The starting design was a 115-residue nanobody, modelled against a sce7726 family protein from Photobacterium (possibly a single domain of it). It sat on a helical stretch of the target and the adjoining loop. All structures and effects on binding were computed from structure predictions, and none was measured.

Target sequence: MKKRNLEPQIKLSTINYLIEKKIINDDNTIINEFNVGGYKRRVDLSIATNKYLYAFEIKSEYDSLYRLNGQIETYLNHFDKVFIVTTKKYIDKVLLTTPPNVAVWEFDNGIISIVRKGKIKKINNKETMLNMMNIDELKQLVKNSNIKSKDNKRKTLVELSLNIPIYRIKEHMIKSIKNRYLSTNKVFLEKANTNKLNTNDLKLLSTKRKDNIYIKTALKTTHNEDISNYIKALNFI

Starting nanobody: QVQLVESGGALVQPGGSLRLSCAASGFTFSIYTMRWYRQAPGKEREWVAGMLYENGRTSYEDSVKGRFTISRDDARNTVYLQMNSLKPEDTAVYYCNVWADRQYWGQGTQVTVSS

Co-folded model of the target and the binder:
């Protein structure tokens, strides 16, 4: 294990930049290490807005660019805007090997600067959006659309959902993703508003797939004491 | 409509020089990164050189560094590849490339380096 890991510092600086510039607010959801592409890829940092999904790939100078093309291809199919945050070492190669709609940000000694703005290229494939949702979320989409399903198999739910207008699929997908991380974001943003964040605070955003049950349970209970106790437990670690 | 037209490919002896040109139209040339690629028979197309819009820097694949020079003339909407000290392994079809809403390619120009 490295004694110094630049990736968490870059990730935190990226989040601080987004908050400072008011690019994200209380209605946005910050997702640390988001699984996409059928659990084949983990995105370093994602943002869910009311309309769009953003993906951030963090490349420190200690990282290899070997997997970058595959990562960016996957991200462009699943996210409305893709950002690469890297250091001076990799700026030129990233600019050359990625499309102009991919944003490129430079991290230098704690400071984020924009090298290429990129732009939104809306995802427009129903099957791609459906693949971003778990079975429970797909069941809810089908139910909300007044479509009866014979079973709860993923293939059945996906096939039925292809008849739903794409804008409704996207709205449901984004809402589903935001609900998945509501509890972690509430905790994290409360810390950000009251104290300076440090790299350990990124753990407040990290959820593993097995933690989805806790998030669903927290949403059902509707009391703040559980969130306060969660913060206390993390602070003692 | 984006169009890229390469020219200047020829048969040359090892150690010789060539200058390739790529005439561009259908987009705002001066605000895009321009690239040269090449494809040898039976191989995948590979990147050779690029001229970055964002920072004005040029970049080259290691095997051509010091021998090839990319340049541009915004008034003529043309990008160039000056190739010096040519080697038999430089034999390929050379393509001009721009990434706008998608990647666009020219038809290519053949460079053959043979004694």
């Amino acid at each position: 294990m490295k004694k110094r890991n630049l990736e968490p510092q870059i990730k935190l600086s990226t989040i601080n930049y987004l908050i400072e510039k008011k690019i994200i607010n209380d209605d946005n959801t910050i997702i640390n290490e988001f699984n996409v592409g059928g659990y084949k890829r983990r995105v370093d940092l994602s943002i869910a807005t009311n309309k769009y999904l953003y993906a951030f790939e963090i490349k420190s100078e200690y990282d290899s660019l070997y997997r970058l093309n595959g990562q960016i291809e996957t991200y462009l199919n699943h996210f409305d805007k893709v950002f690469i945050v890297t250091t001076k070492k990799y700026i030129d190669k990233v600019l050359l090997t990625t499309p102009p709609n991919v944003a490129v940000w430079e991290f230098d000694n704690g400071i984020i600067s924009i090298v290429r703005k990129g732009k939104i290229k809306k995802i427009n494939n129903k099957e791609t959006m459906l693949n971003m949702m778990n079975i429970d979320e797909l069941k809810q989409l089908v139910k909300n659309s007044n479509i009866k399903s014979k079973d709860n198999k993923r293939k059945t739910l996906v096939e039925l959902s292809l008849n739903i207008p794409i804008y409704r699929i996207k709205e449901h997908m984004i809402k589903s993703i935001k609900n998945r991380y509501l509890s972690t974001n509430k905790v994290f943003l409360e810390k950000a508003n009251t104290n300076k964040l440090n790299t350990n605070d990124l753990k407040l955003l990290s959820t593993k797939r097995k933690d989805n049950i806790y998030i669903k349970t927290a949403l059902k209970t509707t009391h703040n004491e559980d969130i306060s106790n969660y913060i206390k437990a993390l602070n003692f670690i | 409509q984006v169009q890229l037209v390469e020219s200047g490919g020829a048969l040359v002896q090892p150690g010789g020089s060539l200058r390739l040109s790529c005439a561009a139209s259908g987009f705002t040339f001066s605000i895009y990164t321009m690239r040269w690629y090449r494809q040898a028979p039976g191989k995948e197309r590979e990147w050779v050189a690029g001229m970055l819009y964002e920072n004005g820097r040029t970049s080259y694949e290691d095997s051509v560094k010091g021998r090839f020079t990319i340049s541009r003339d915004d008034a003529r909407n043309t990008v160039y590849l000056q190739m010096n000290s040519l080697k038999p392994e430089d034999t390929a079809v050379y393509y001009c490339n721009v990434w706008a809403d998608r990647q666009y390619w020219g038809q290519g120009t053949q460079v053959t380096v043979s004694s």

Numbering is sequential along each chain, not by an antibody scheme. The binder's R35 (CDR1) hydrogen-bonded to the backbone of target L96, whose side chain lay against framework W47. In CDR2, L52 rested on target D92, L95 and L96; N55 hydrogen-bonded to D92, and R57 formed a salt bridge with it; E54 touched L95 and paired with target R116. W99 in CDR3 covered target T98, P99 and P100. Each variant was built on the best so far, the working design, and compared with it.

## Design 1

The mutations G50→L, L52→A and S59→T altered CDR2, where G50 and S59 grazed target L96 and L52 lay on D92, L95 and L96. With these in place, the binder was predicted to bind far worse. No reliable pose emerged. Alanine may have left the target leucines uncovered, or the new leucine may have crowded them.

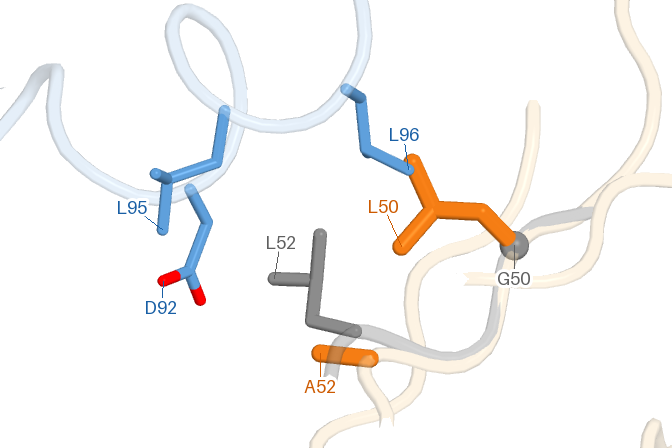
L52→A and G50→L, overlaid on the earlier pose near target D92, L95 and L96, with old side chains gray, new ones orange and target residues blue. Each close-up shows one of several predicted models, with close polar atoms joined by dashes; the text counts only contacts that most of the models share.

## Design 2

R35→L, R57→T and D101→N replaced the arginines that held target L96's backbone and D92, and a CDR3 aspartate without lasting contact. The prediction was a much poorer binder, with no dependable placement. Leucine's side chain cannot hydrogen-bond and threonine cannot form a salt bridge, so two polar anchors were probably lost together.

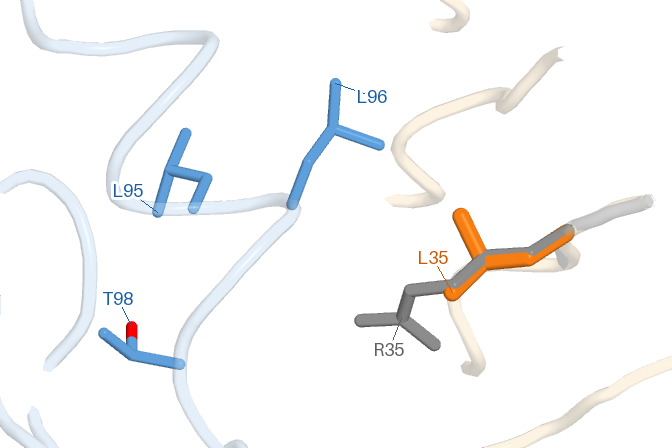
R35→L, overlaid on the earlier pose near target L95, L96 and T98.

## Design 3

L52→F and S59→N changed the leucine on target D92, L95 and L96 and the serine skimming L96, while Q103→E changed a CDR3 residue with no steady contact. Together they stabilized the modelled complex, and this became the working design.

The pose shifted. F52 kept the leucine's three partners, and N59 lay against target D92 and K93. In the framework, W47 added contacts with K93 and T97, and D62 formed a salt bridge with K93. E54 lost L95 and R116, and E103 made no steady contact. The broader ring may have covered the target leucines better while the shift engaged K93, but no mutation could be credited alone.

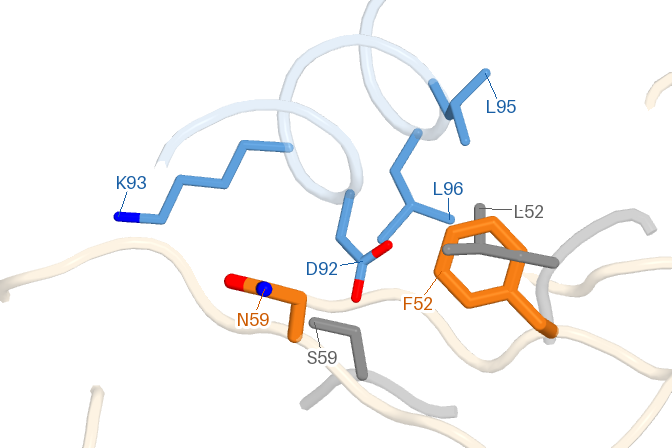
L52→F and S59→N beside target D92, K93, L95 and L96.

## Design 4

Y32→D and T33→A lay in CDR1, where Y32 had no persistent contact and T33 brushed target L96. Predicted binding improved, and both were carried into the working design.

D32 now grazed target L95, and A33 still brushed L96. R35 gained a hydrogen bond to the backbone of L95, and binder K65 no longer sat near the like-charged target K93. Smaller side chains may have let CDR1 settle closer to the helix.

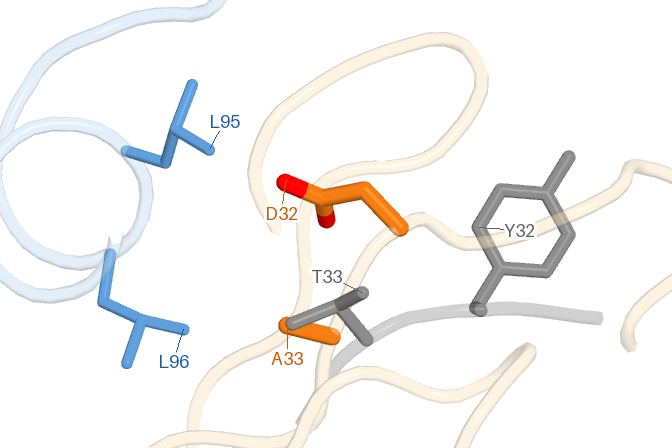
T33→A and Y32→D beside target L95 and L96.

## Design 5

F52→R and R57→K replaced the ring on target D92, L95 and L96 and the arginine paired with D92. The resulting binder was expected to bind far more weakly, and its position was uncertain. A charge probably suited the leucine surface poorly, and lysine, though positive, lacks arginine's reach and paired hydrogen bonds.

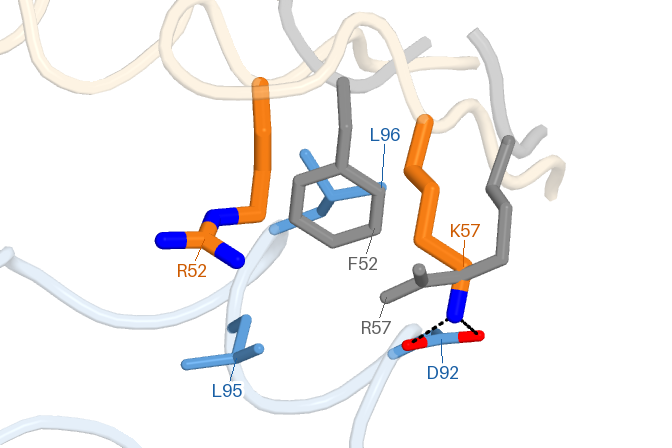
F52→R and R57→K with target D92, L95 and L96.

## Design 6

A33→H and G50→K enlarged two small residues that lightly touched target L96. The computed result was a far worse binder, lacking a credible pose. There may have been too little room beside L96 for either side chain, and burying lysine's charge would have been costly.

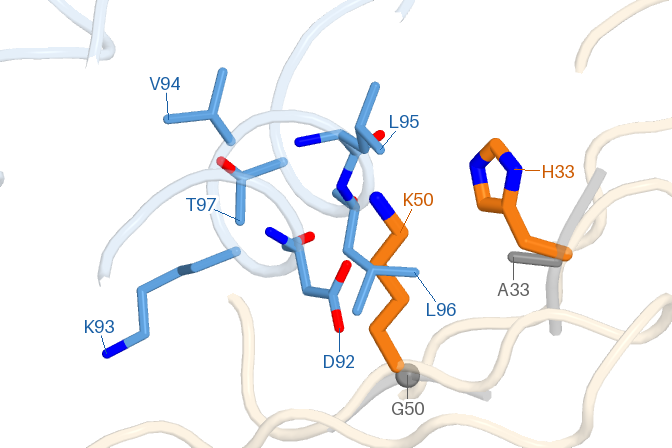
G50→K and A33→H, overlaid on the earlier pose along target D92 to T97.

## Design 7

A33→T and F52→L restored the starting residues at one position brushing target L96 and another resting on D92, L95 and L96. This greatly destabilized the predicted complex, leaving no trustworthy pose. Both residues had been compatible with the starting interface, so their effect apparently depended on the other mutations now present; the contacts did not explain how.

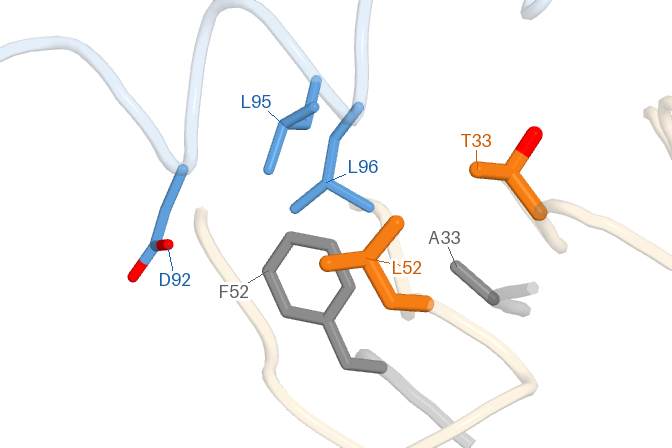
F52→L and A33→T with target D92, L95 and L96.

## Design 8

D32→Y reversed a mutation at the edge of target L95, and G50→E replaced the glycine next to L96. Modelled binding suffered severely, and the binder could not be reliably placed. Tyrosine had been accommodated in earlier designs, making a glutamate pressed against leucine the likelier cause.

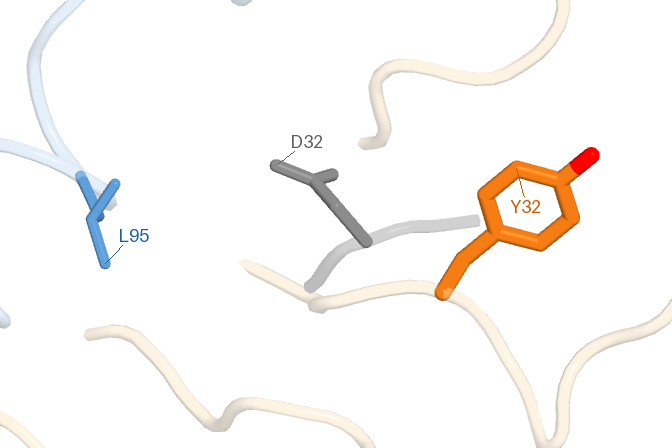
D32→Y, overlaid on the earlier pose near target L95.

## Design 9

R35→L, G50→P and N59→D altered the arginine bonded to the backbone of target L95 and L96, the glycine near L96, and the asparagine against K93. So changed, the binder was predicted to bind much less well. No convincing pose remained. Aspartate might have complemented K93, but leucine removed the hydrogen bonds and proline may have distorted CDR2.

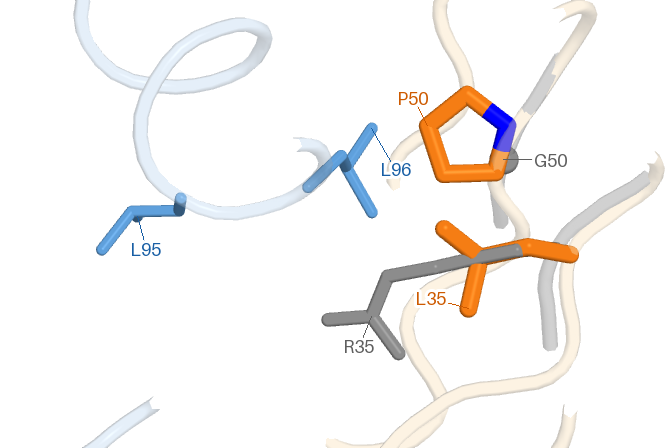
R35→L and G50→P, overlaid on the earlier pose near target L95 and L96.

## Design 10

G50→A, F52→W and R57→P changed residues that, respectively, grazed target L96, covered D92, L95 and L96, and paired with D92. The model gave a far weaker binder with no settled position. Proline removed the salt bridge and constrained the backbone, which may have masked any tolerance for the two gentler mutations.

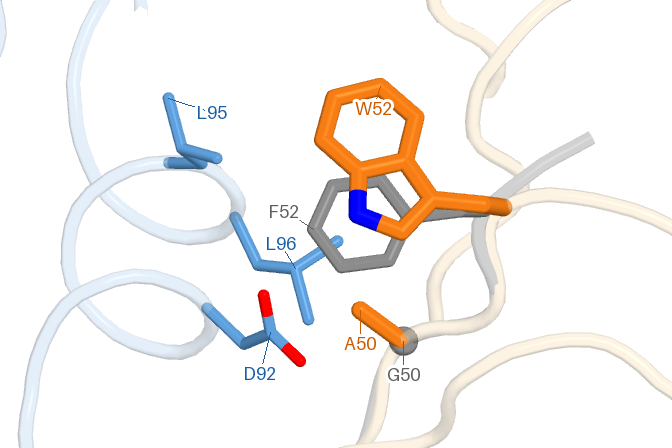
F52→W and G50→A, overlaid on the earlier pose near target D92, L95 and L96.

## Design 11

A33→M and R35→M replaced the alanine skimming target L96 and the arginine that lay on it and bonded to the L95 and L96 backbone. The computed complex was strongly destabilized, and its geometry was uncertain. Methionine suits leucine neighbours in principle, but could not donate arginine's hydrogen bonds and may have been too long at position 33.

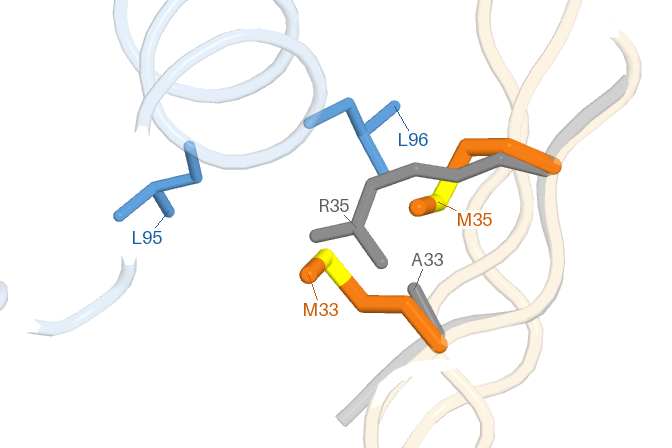
R35→M and A33→M, overlaid on the earlier pose near target L95 and L96.

## Design 12

F52→N and N59→Q changed the ring covering target D92, L95 and L96 and the amide against K93. Predicted binding fell sharply, and no pose was well supported. A small polar residue was probably a poor cover for two leucines, though the longer glutamine may also have fitted badly.

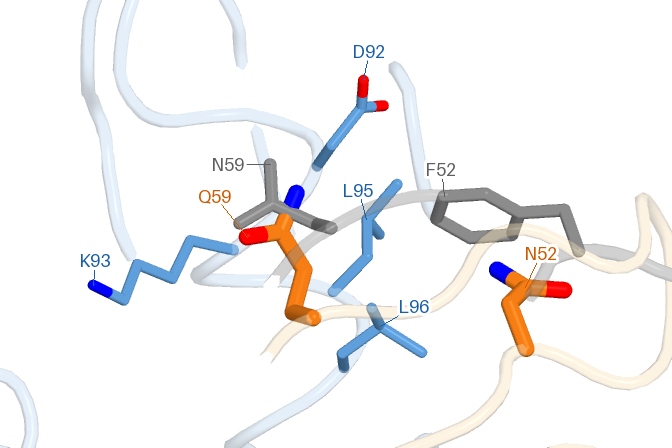
N59→Q and F52→N with target D92, K93, L95 and L96.

## Design 13

A33→V, G50→T and R57→Q replaced two residues grazing target L96 and the partner of D92. With all three, the binder was expected to bind far worse, and it found no reliable position. Branched side chains may have crowded L96, while neutral glutamine gave up the charge pairing.

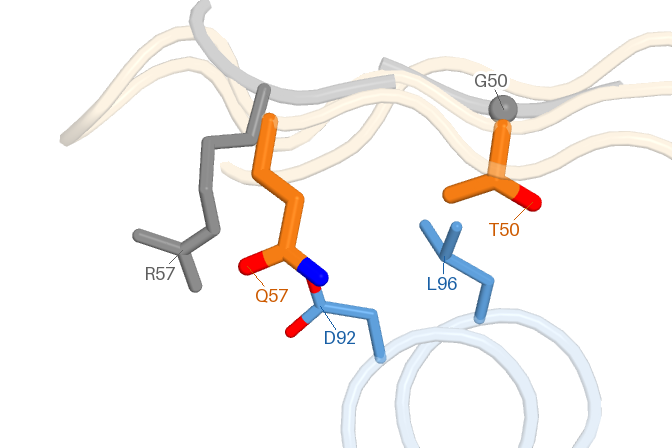
R57→Q and G50→T, overlaid on the earlier pose near target D92 and L96.

## Design 14

R35→P, G50→R and R57→I replaced the arginines holding the target's L95 and L96 backbone and D92, and the glycine beside L96. The outcome was a much worse predicted binder, without a dependable pose. The new arginine, probably cramped against the helix, apparently could not stand in for the two removed.

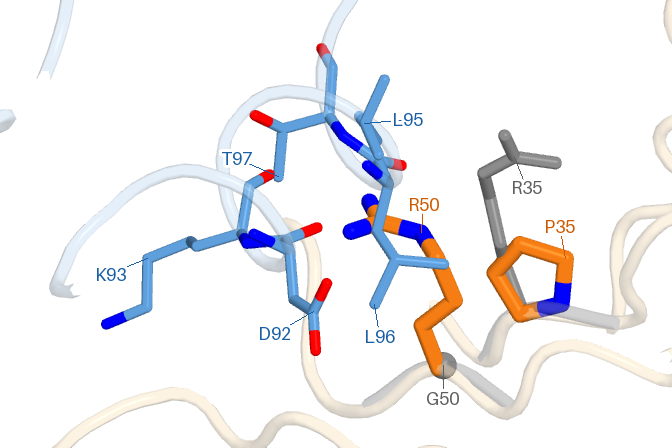
G50→R and R35→P, overlaid on the earlier pose along target D92 to T97.

## Design 15

D32→S, F52→I and N59→Y altered residues that, respectively, grazed target L95, covered D92, L95 and L96, and lay against K93. They heavily destabilized the modelled complex, leaving the binder's placement uncertain. Isoleucine is hydrophobic but lacks the ring's flat face, and tyrosine may have been too bulky beside K93.

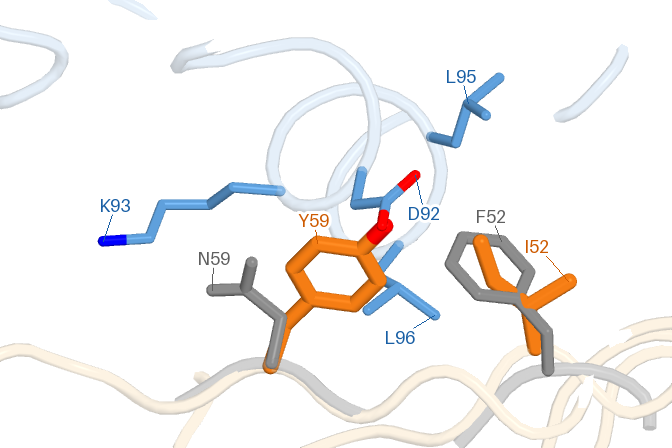
F52→I and N59→Y, overlaid on the earlier pose near target D92, K93, L95 and L96.

## What the target favors

Design 4 was the best overall, carrying Y32→D, T33→A, L52→F, S59→N and Q103→E. It was predicted to bind far better than the starting design, although its interface was modelled with only moderate confidence.

Final nanobody: QVQLVESGGALVQPGGSLRLSCAASGFTFSIDAMRWYRQAPGKEREWVAGMFYENGRTNYEDSVKGRFTISRDDARNTVYLQMNSLKPEDTAVYYCNVWADREYWGQGTQVTVSS

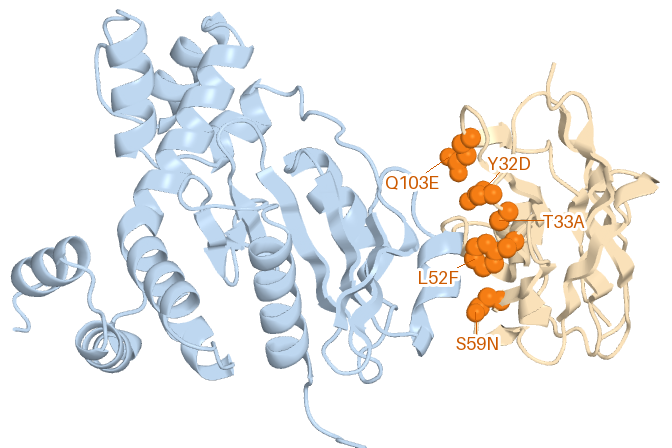
The whole final complex, with the target pale blue, the binder pale orange and the side chains that differ from the start as orange spheres.

The predictions favored a hydrophobic centre ringed by polar anchors. The binder's F52 covered target L95 and L96, W47 lay on K93, L96 and T97, and W99 rested on P100. Around them, R35 donated hydrogen bonds to the L95 and L96 backbone, R57 paired with D92, and target K93 met a compact amide at N59 and an acid at D62.

Because mutations always came in groups, preferences at single positions remained inferences. The predictions favored small residues beside target L96, namely alanine at binder position 33 and glycine at 50, together with phenylalanine at 52 and arginines at 35 and 57. They argued against adding bulk or charge beside the target leucines, trading the ring for a smaller or polar residue, and removing either arginine.